Changing an antibody against a Bacillus alkaline phosphatase

The target is Bacillus alkaline phosphatase, or possibly one domain of it: MANLIRKLRHPKEPQNLSFTATSDSISVKWDAVEGATSYNVYRGADKRLDKNVTDTSYVATGMNPDTKLTINVTAVNEAGESPMSEIVTQTEPASTGE

The starting antibody Fv has a heavy chain (HC) and a light chain (LC), each numbered sequentially: VH: QVQLQESGPGLVKPSETLSLTCTVSGFSSSDDSWHWVRQAPGKGLEWLGVIYSEGETDYNTPFTSRLTISVDTSKNQFSLKLSSVTAADTAVYYCARVSSAAFDHWGQGTLVTVSS VL: EIVLTQSPDFQSVTPKEKVTITCRASQSVLNRLHWYQQKPDQSPKLLIKHASTLQSGIPSRFSGSGSGTDFTLTINSLEAEDAATYYCQQSIGAPRTFGQGTKLEIK

The two are predicted to dock like this:
């Protein structure tokens, strides 16, 4: 029983953030954090809370082309919220006129 | 230095659309967000909405049906349109920038009066 | 919507005194709480960001503290030019909200 109490601690920050993009969207992925019940996704340089998700991915749509977007992700459990892990993403340029 | 300047008509008739433009000059970051805030005479500050650098908008709940914020990046401008105005929409309207967390730059404000 | 409640609404203070203004949030805003000064007929000016970070160009007599729901703006040695209305504001999410304001008079 002591080991169960000892294991309930603040979660570690998410690792191995990566992204893919289209001209109007970005998709961010990260590795699952042991013991996490969910993840908070913070959006933009102002680090506004956008979404709480249970998966290890996040999608932003409706973005302008060739546009930078900073994403911060935290892991959450009953003990609290981890430090932020940050990734800077960018949408693809607009399609050249075809 | 970033500078912000509001422009638009100072008088708007009831039921019409209030339209304002904010012109941005000086250095700005690609992560900046662009906000409208108003202040009725003798009252506090009221946040209206934001357009983010990635194109998404958020509007304060009372304004979701009447408010449109848009950007023209080629002119370094962003705009506010508020439809169906009443006397309750009389206020000083500010545009403001966020680059890291808080409204770190504000325009000088422009008074818009809604009157017959 | 996150409601920010400032205290006091109004305070008359002698120069050189220490002034404390509080802001209470209806739910946690973490450290996403900012303070502004607004003098009559002027735009607001950012004083403190992220609860405690002094904005560049703001005198060191201003300081902020707190986290979660309870925040404090402190002016350690009040100057005559500090007569103004002070607002707290949260940015954790939409809608952004302001406190109702605290008016300081110097006399």
């Amino acid at each position: 029983m002591a080991n169960l109490i000892r294991k309930l601690r603040h979660p570690k920050e998410p690792q191995n953030l990566s992204f893919t993009a289209t001209s109007d969207s970005i998709s961010v992925k990260w590795d699952a954090v042991e013991g996490a019940t969910s993840y908070n996704v913070y959006r933009g340089a102002d680090k506004r809370l956008d979404k709480n998700v249970t998966d290890t991915s996040y999608v932003a749509t409706g973005m302008n082309p060739d546009t930078k977007l900073t994403i911060n992700v935290t892991a959450v459990n009953e003990a609290g919220e981890s430090p932020m892990s940050e990734i800077v993403t960018q949408t693809e340029p607009a399609s050249t006129g075809e | 230095q970033v500078q912000l300047q509001e422009s638009g008509p100072g008088l708007v008739k009831p039921s019409e659309t209030l339209s304002l433009t904010c012109t941005v000059s000086g250095f700005s970051s690609s992560d900046d967000s662009w906000h409208w805030v108003r202040q009725a005479p003798g009252k506090g500050l009221e946040w209206l909405g934001v357009i983010y650098s990635e194109g998404e908008t958020d509007y304060n709940t009372p304004f979701t049906s009447r408010l449109t914020i848009s950007v023209d990046t080629s002119k370094n401008q962003f705009s506010l349109k508020l439809s169906s105005v009443t006397a309750a929409d009389t206020a000083v309207y500010y545009c403001a920038r966020v680059s890291s967390a808080a409204f770190d730059h504000w325009g000088q404000g422009t008074l818009v009066t809604v009157s017959s | 919507e996150i409601v920010l409640t400032q205290s006091p609404d109004f305070q008359s203070v002698t120069p050189k005194e220490k002034v404390t203004i509080t802001c209470r949030a209806s739910q946690s805003v973490l450290n996403r709480l900012h303070w502004y000064q607004q003098k009559p007929d002027q735009s607001p000016k950012l004083l403190i960001k992220h609860a405690s970070t002094l904005q560049s160009g703001i005198p060191s007599r201003f300081s902020g503290s707190g986290s979660g729901t309870d925040f404090t703006l402190t002016i350690n040695s009040l100057e005559a030019e500090d007569a103004a209305t002070y607002y707290c504001q949260q940015s954790i999410g939409a809608p952004r909200t302001f406190g109702q304001g605290t008016k300081l008079e110097i006399k």

Every structure and every shift in binding here comes from computation, not experiment.

Does LC I92E compromise recognition of the target? Yes, predicted recognition is poorer than in the parent, the best design so far, which here is the starting one. In CDR-L3, I92 makes a backbone-to-backbone hydrogen bond with target L49, on a strand. Glutamate has the same backbone, yet the variant cannot be placed reliably on the target, perhaps because a charge is unwelcome beside the nonpolar leucine. Isoleucine stays.

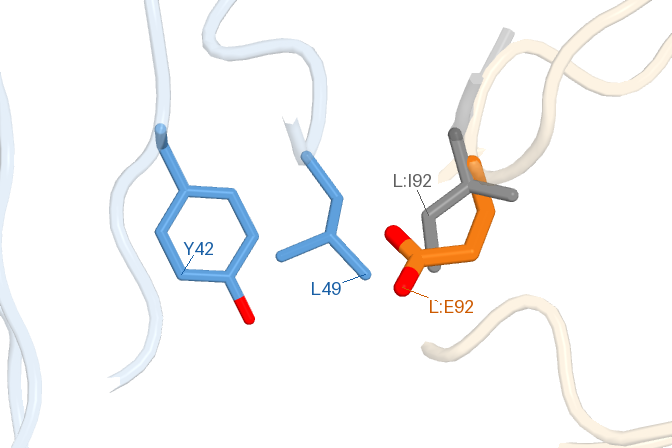
LC I92E laid onto the parent's pose, with the old side chain gray, the new one orange, and target Y42 and L49 blue. These views use one predicted model apiece and draw its polar contacts as dashes; only those that persist from model to model count as bonds in the text.

Does HC G55D confer improved recognition of the target? No, modelled recognition worsens. This CDR-H2 glycine only grazes target N64, and with aspartate the binding arrangement becomes uncertain. So faint a contact explains little, though the loop may need a backbone shape that glycine adopts easily. The change is dropped.

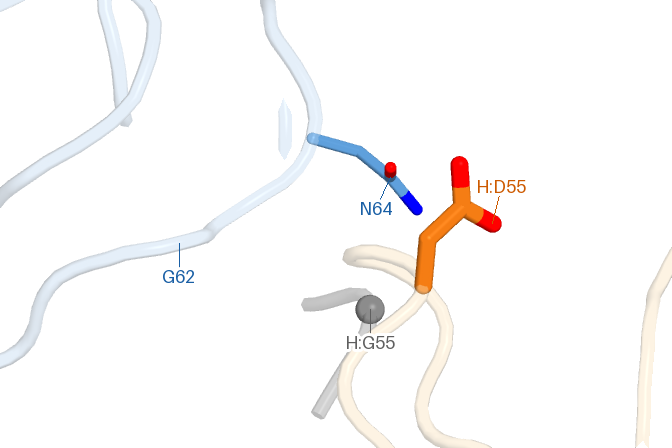
HC G55D laid onto the parent's pose, near target G62 and N64.

Is the HC E56W variant worse at binding than the parent? Yes, it is predicted to be worse. E56, in CDR-H2, forms a salt bridge with target R43, whereas the tryptophan variant finds no dependable fit. A large aromatic ring may be hard to accommodate beside that arginine, and it has no oxygen to accept a hydrogen bond. Tryptophan is not kept.

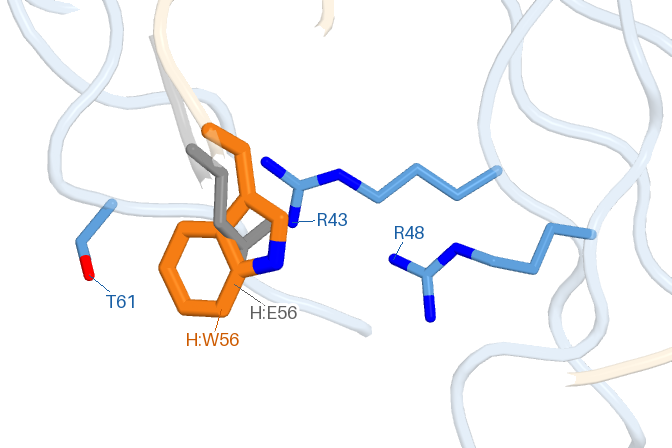
HC E56W with target R43, R48 and T61.

Does HC V98K compromise recognition of the target? Yes, in the prediction it does. V98, in CDR-H3, rests against target D46. Lysine might seem a natural partner for aspartate, but no trustworthy complex emerges. A salt bridge needs suitable geometry, and a long, charged side chain probably fits badly where the compact valine sits. Valine remains.

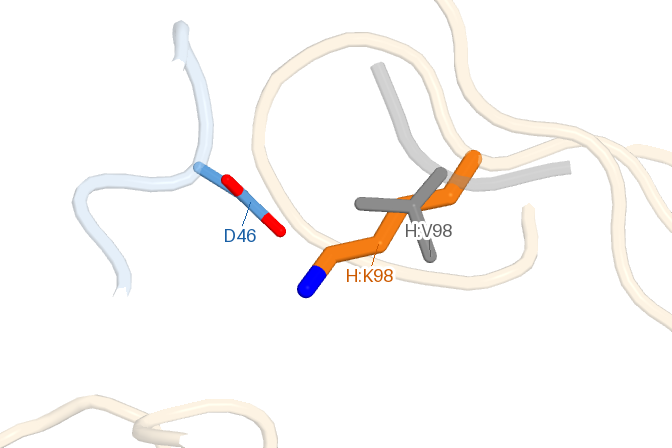
HC V98K with target D46.

Does LC G93Q confer improved recognition of the target? Yes, predicted recognition improves. The CDR-L3 glycine has no lasting contact with the target, while glutamine just reaches target L49. Elsewhere, HC S53 gains a backbone hydrogen bond to target N64 and HC S100 pairs its backbone with that of target D46, although HC E54 stops packing against target R43. The benefit may owe as much to this resettling as to glutamine's own light contact. This variant becomes the parent.

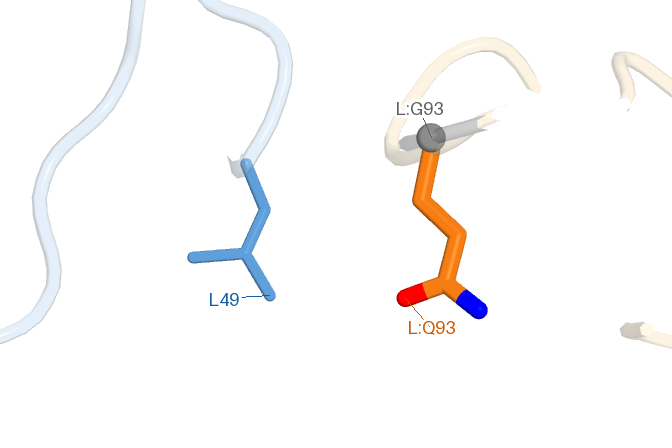
LC G93Q with target L49.

Is the LC S91E variant worse at binding than the parent? Yes, its computed binding is worse. S91, in CDR-L3, brushes target R48, but glutamate engages nothing consistently. HC E56 gains packing against target R43, while LC R96 loses its salt bridge with target D46, and the backbone hydrogen bonds from HC S100 to target D46 and from LC I92 to target L49 disappear. The added acid seems to disturb existing pairings without making its own, so serine stays.

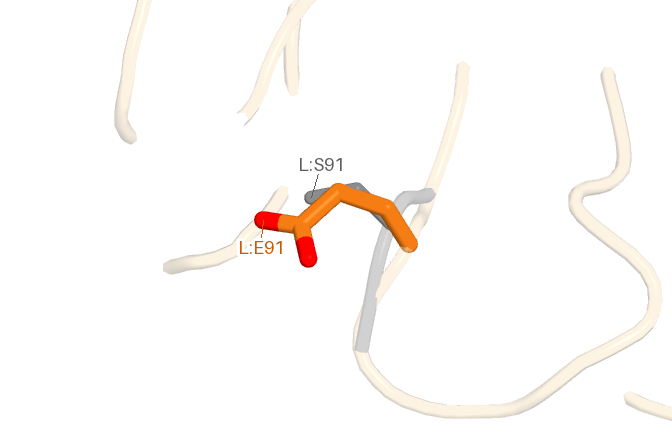
LC S91E, with the parent laid onto the variant's pose and no target residue near enough to draw.

Does HC Y52D compromise recognition of the target? Yes, predicted recognition suffers badly. Y52, in CDR-H2, both hydrogen-bonds to target R48 and lies against it. With aspartate, the antibody has no well-defined position on the target. The charge complements arginine, but so short a side chain presumably cannot replace the ring's surface or the hydroxyl's reach. Tyrosine is retained.

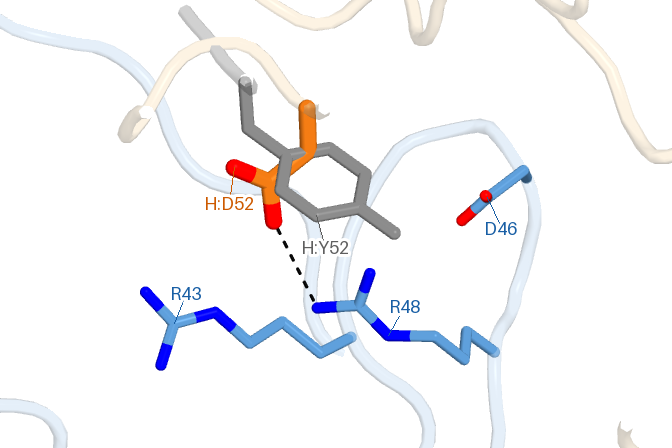
HC Y52D with target R43, D46 and R48.

Does LC R32K confer improved recognition of the target? No, modelled recognition worsens sharply. R32, in CDR-L1, lies against target K47, and the lysine variant cannot be placed with confidence. Since the positive charge is preserved, what matters is probably arginine's reach or its flat, hydrogen-bonding guanidinium group. The parent keeps arginine.

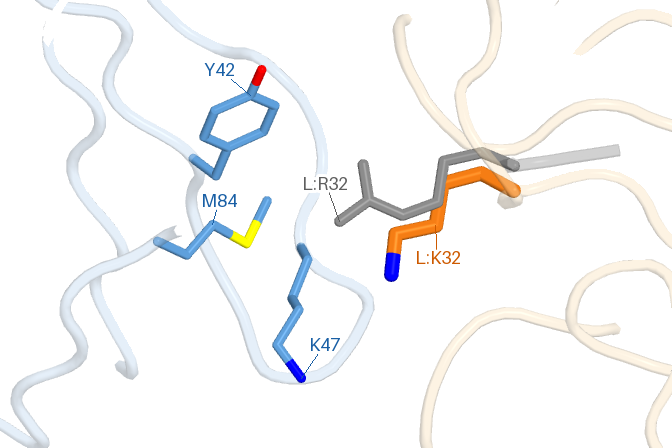
LC R32K with target Y42, K47 and M84.

Is the HC A101N variant worse at binding than the parent? Yes, it is expected to be worse. A101, in CDR-H3, makes only glancing contact with target D46. Asparagine could in principle donate a hydrogen bond there, but the modelled complex becomes unreliable. There may be little room for a larger, polar group, and alanine stays.

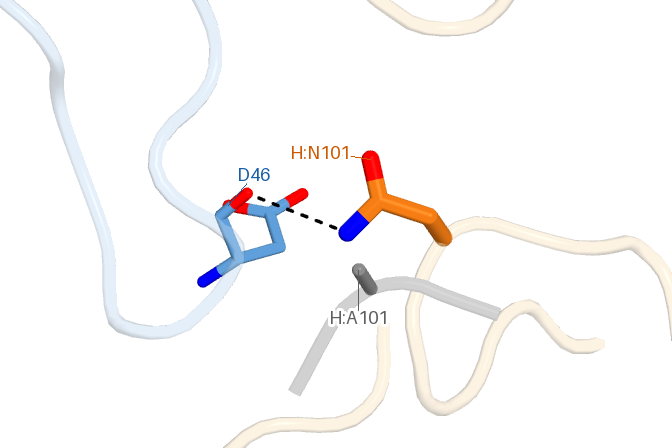
HC A101N with target D46.

Does HC E54Y compromise recognition of the target? Yes, and the predicted loss is large. From CDR-H2, E54 forms salt bridges with target R43 and R48, nestles against target M63 and L69, and shares a backbone hydrogen bond with target N64. Tyrosine leaves no convincing binding arrangement. It removes the charge that complements the arginines and likely crowds a closely fitted site. Glutamate remains.

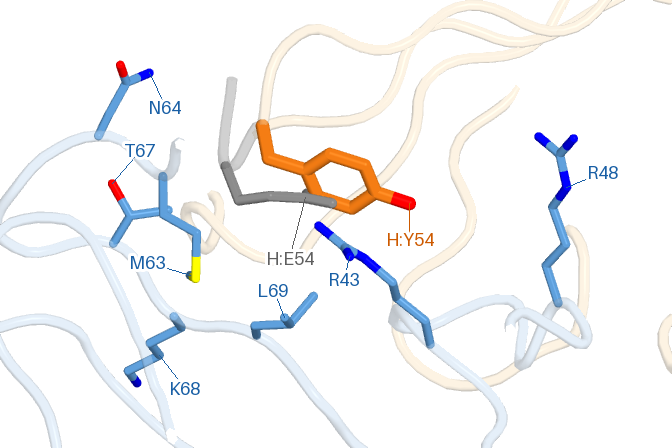
HC E54Y among target R43, R48, M63, N64 and L69.

Does HC S99M confer improved recognition of the target? No; predicted recognition is essentially unaffected. This CDR-H3 serine skims target A45, and methionine makes no persistent contact. Extra hydrophobic surface apparently adds nothing when it meets no partner. The parent stands.

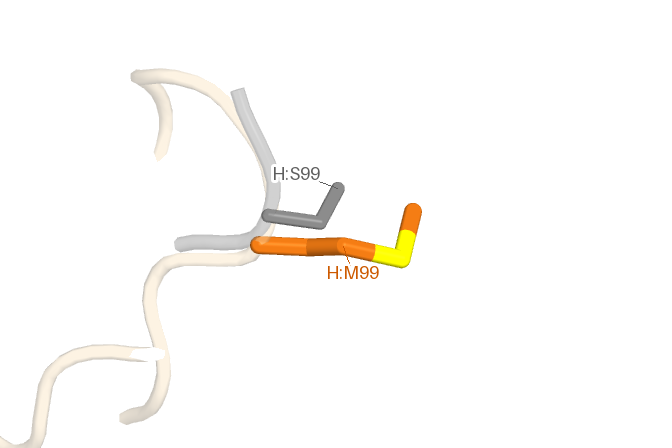
HC S99M, with no target residue close enough to be shown.

Is the LC L30H variant worse at binding than the parent? No, they are predicted to be comparable. L30, in CDR-L1, sits against target Y42, while histidine lightly touches both Y42 and target E81. The position seems to tolerate trading packing for looser, more polar contacts. With no clear gain, leucine is kept.

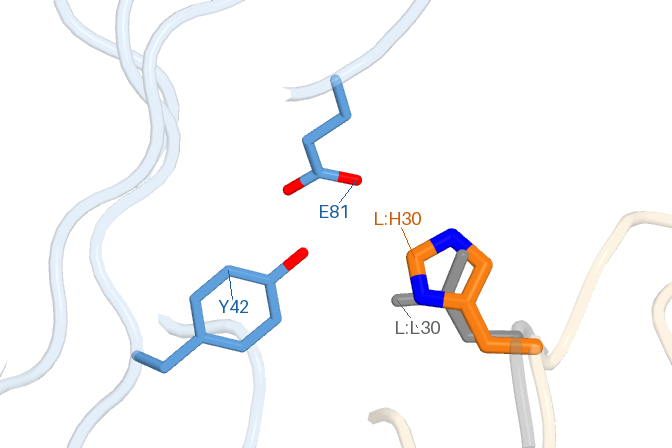
LC L30H with target Y42 and E81.

Does HC E56T compromise recognition of the target? No, predicted recognition improves greatly. In the current parent, this CDR-H2 glutamate forms salt bridges with target R43 and R48. Threonine replaces them with a hydrogen bond to R43, and HC S53 loses its backbone bond to target N64. Those contacts alone do not explain the gain. Possibly a short, branched side chain costs less to immobilize and strip of water, while HC E54 already supplies a countercharge for the arginines. This variant, which also carries LC G93Q, becomes the parent.

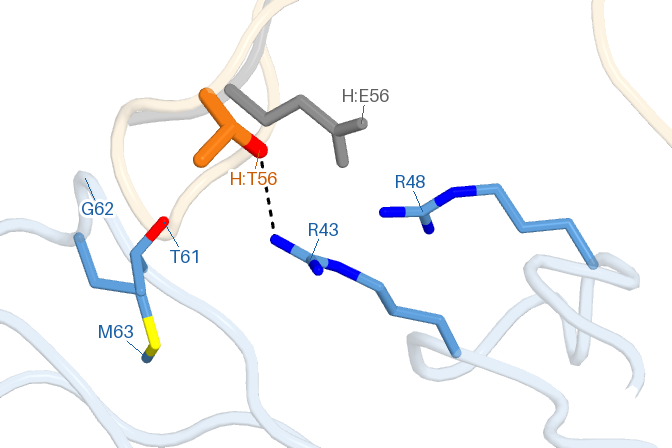
HC E56T with target R43, R48, T61, G62 and M63.

Does LC R32G confer improved recognition of the target? No, computed recognition is far worse. In this parent, the CDR-L1 arginine hydrogen-bonds to the backbone of target K47, whereas glycine loses touch with the target. HC S53 regains its backbone bond to target N64, which evidently does not compensate. As with lysine, the result suggests that this position needs a side chain shaped to lie along target K47 and reach its backbone. Arginine stays.

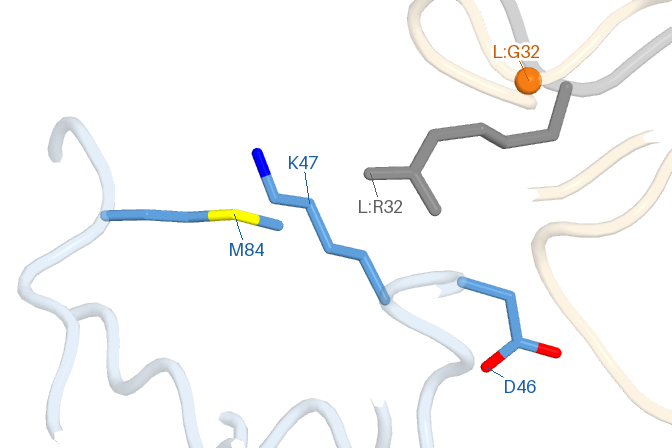
LC R32G with target D46, K47 and M84.

Is the HC T56N variant worse at binding than the parent? Yes, its modelled binding is worse. The CDR-H2 threonine hydrogen-bonds to target R43, while asparagine bonds to the backbone of target T61 instead. Both residues are small and polar, so the difference may lie in the choice of partner or in threonine's branched shape. Threonine is retained.

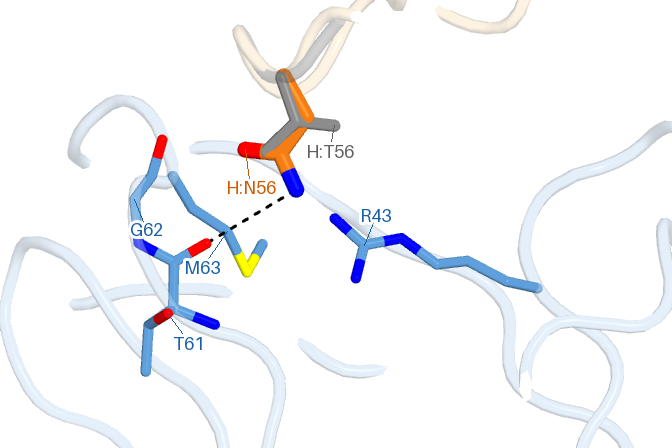
HC T56N with target R43, T61, G62 and M63.

Does HC T56R compromise recognition of the target? Yes, predicted recognition is severely compromised. Arginine reaches from CDR-H2 to form a salt bridge with target D50, and the backbone bond from HC S53 to target N64 returns. However, threonine's hydrogen bond to target R43 gives way to a positive charge close to that same arginine. Repulsion, perhaps with the added bulk, likely outweighs the new contacts. The change is discarded.

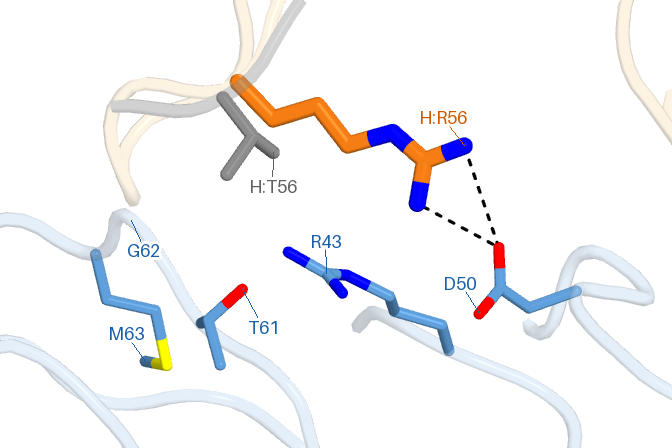
HC T56R with target R43, D50, T61, G62 and M63.

Does LC I92L confer improved recognition of the target? Yes, recognition is predicted to improve. Leucine preserves the backbone hydrogen bond between CDR-L3 and target L49 and adds packing against that residue. Moving the branch one carbon outward seems to let the nonpolar side chains meet, a reading that also fits the setback with glutamate here. This variant becomes the parent.

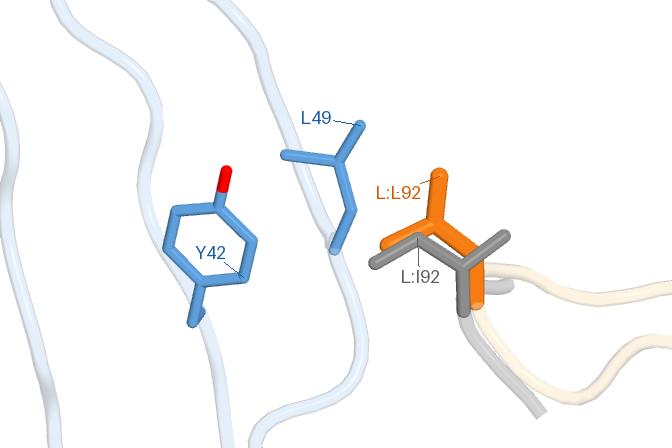
LC I92L with target Y42 and L49.

Is the LC R32Y variant worse at binding than the parent? Yes, it is computed to be worse. Like arginine, tyrosine at this CDR-L1 position leans on target K47 and hydrogen-bonds to its backbone, so the contacts do not account for the drop. Keeping them may explain why the loss is milder than those seen with lysine and glycine in earlier parents. Arginine remains.

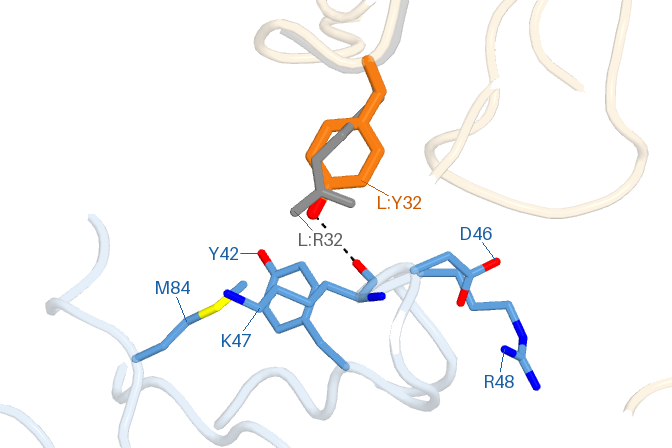
LC R32Y with target Y42, D46, K47, R48 and M84.

The best design overall carries HC E56T, LC I92L and LC G93Q. Its interface is modelled with confidence, and it is predicted to bind far better than the starting design.

Its sequence is: VH: QVQLQESGPGLVKPSETLSLTCTVSGFSSSDDSWHWVRQAPGKGLEWLGVIYSEGTTDYNTPFTSRLTISVDTSKNQFSLKLSSVTAADTAVYYCARVSSAAFDHWGQGTLVTVSS VL: EIVLTQSPDFQSVTPKEKVTITCRASQSVLNRLHWYQQKPDQSPKLLIKHASTLQSGIPSRFSGSGSGTDFTLTINSLEAEDAATYYCQQSLQAPRTFGQGTKLEIK

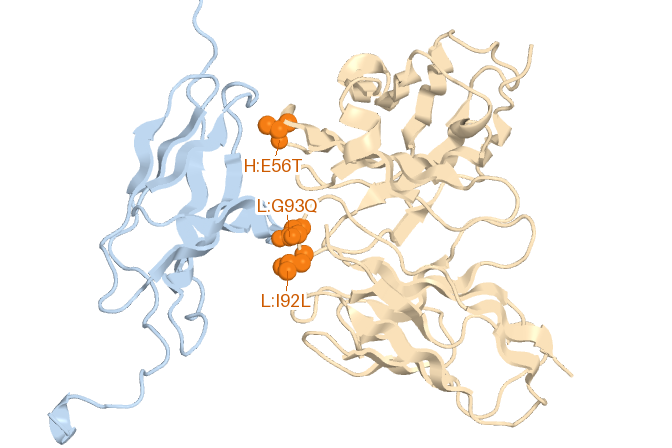
The whole final complex, with the target pale blue, the binder pale orange, and the side chains of HC T56, LC L92 and LC Q93 as orange spheres.

What, then, does this target want from a binder? The predictions favor a CDR-H2 fitted around target R43 and R48. That means a glutamate at HC 54 to pair with the arginines while contacting target M63, N64 and L69, and a tyrosine at HC 52 to give R48 both a ring and a hydrogen bond. At HC 56 they favor a compact, neutral threonine, which in the final complex bonds to target R43 and rests against target M63.

On the light chain, the predictions favor arginine at LC 32 against target K47, and leucine at LC 92 with glutamine at LC 93, both of which end up packed against target L49. The final complex also keeps the salt bridge from LC R96 to target D46 and the contact of HC D31 with target A45, though no variant tests those positions directly. Small residues are preferred over the alternatives tried at HC 55, 98 and 101 and at LC 91, while HC 99 and LC 30 appear more tolerant.

The predictions argue against bulk or positive charge at HC 56, against replacing HC Y52, HC E54 or LC R32, and against adding a charge merely because an opposite one lies nearby. Every newly introduced acid fares worse, despite the basic residues at this site. What they favor is keeping the central charge pairs and backbone hydrogen bonds, and refining the fit around them with uncharged side chains.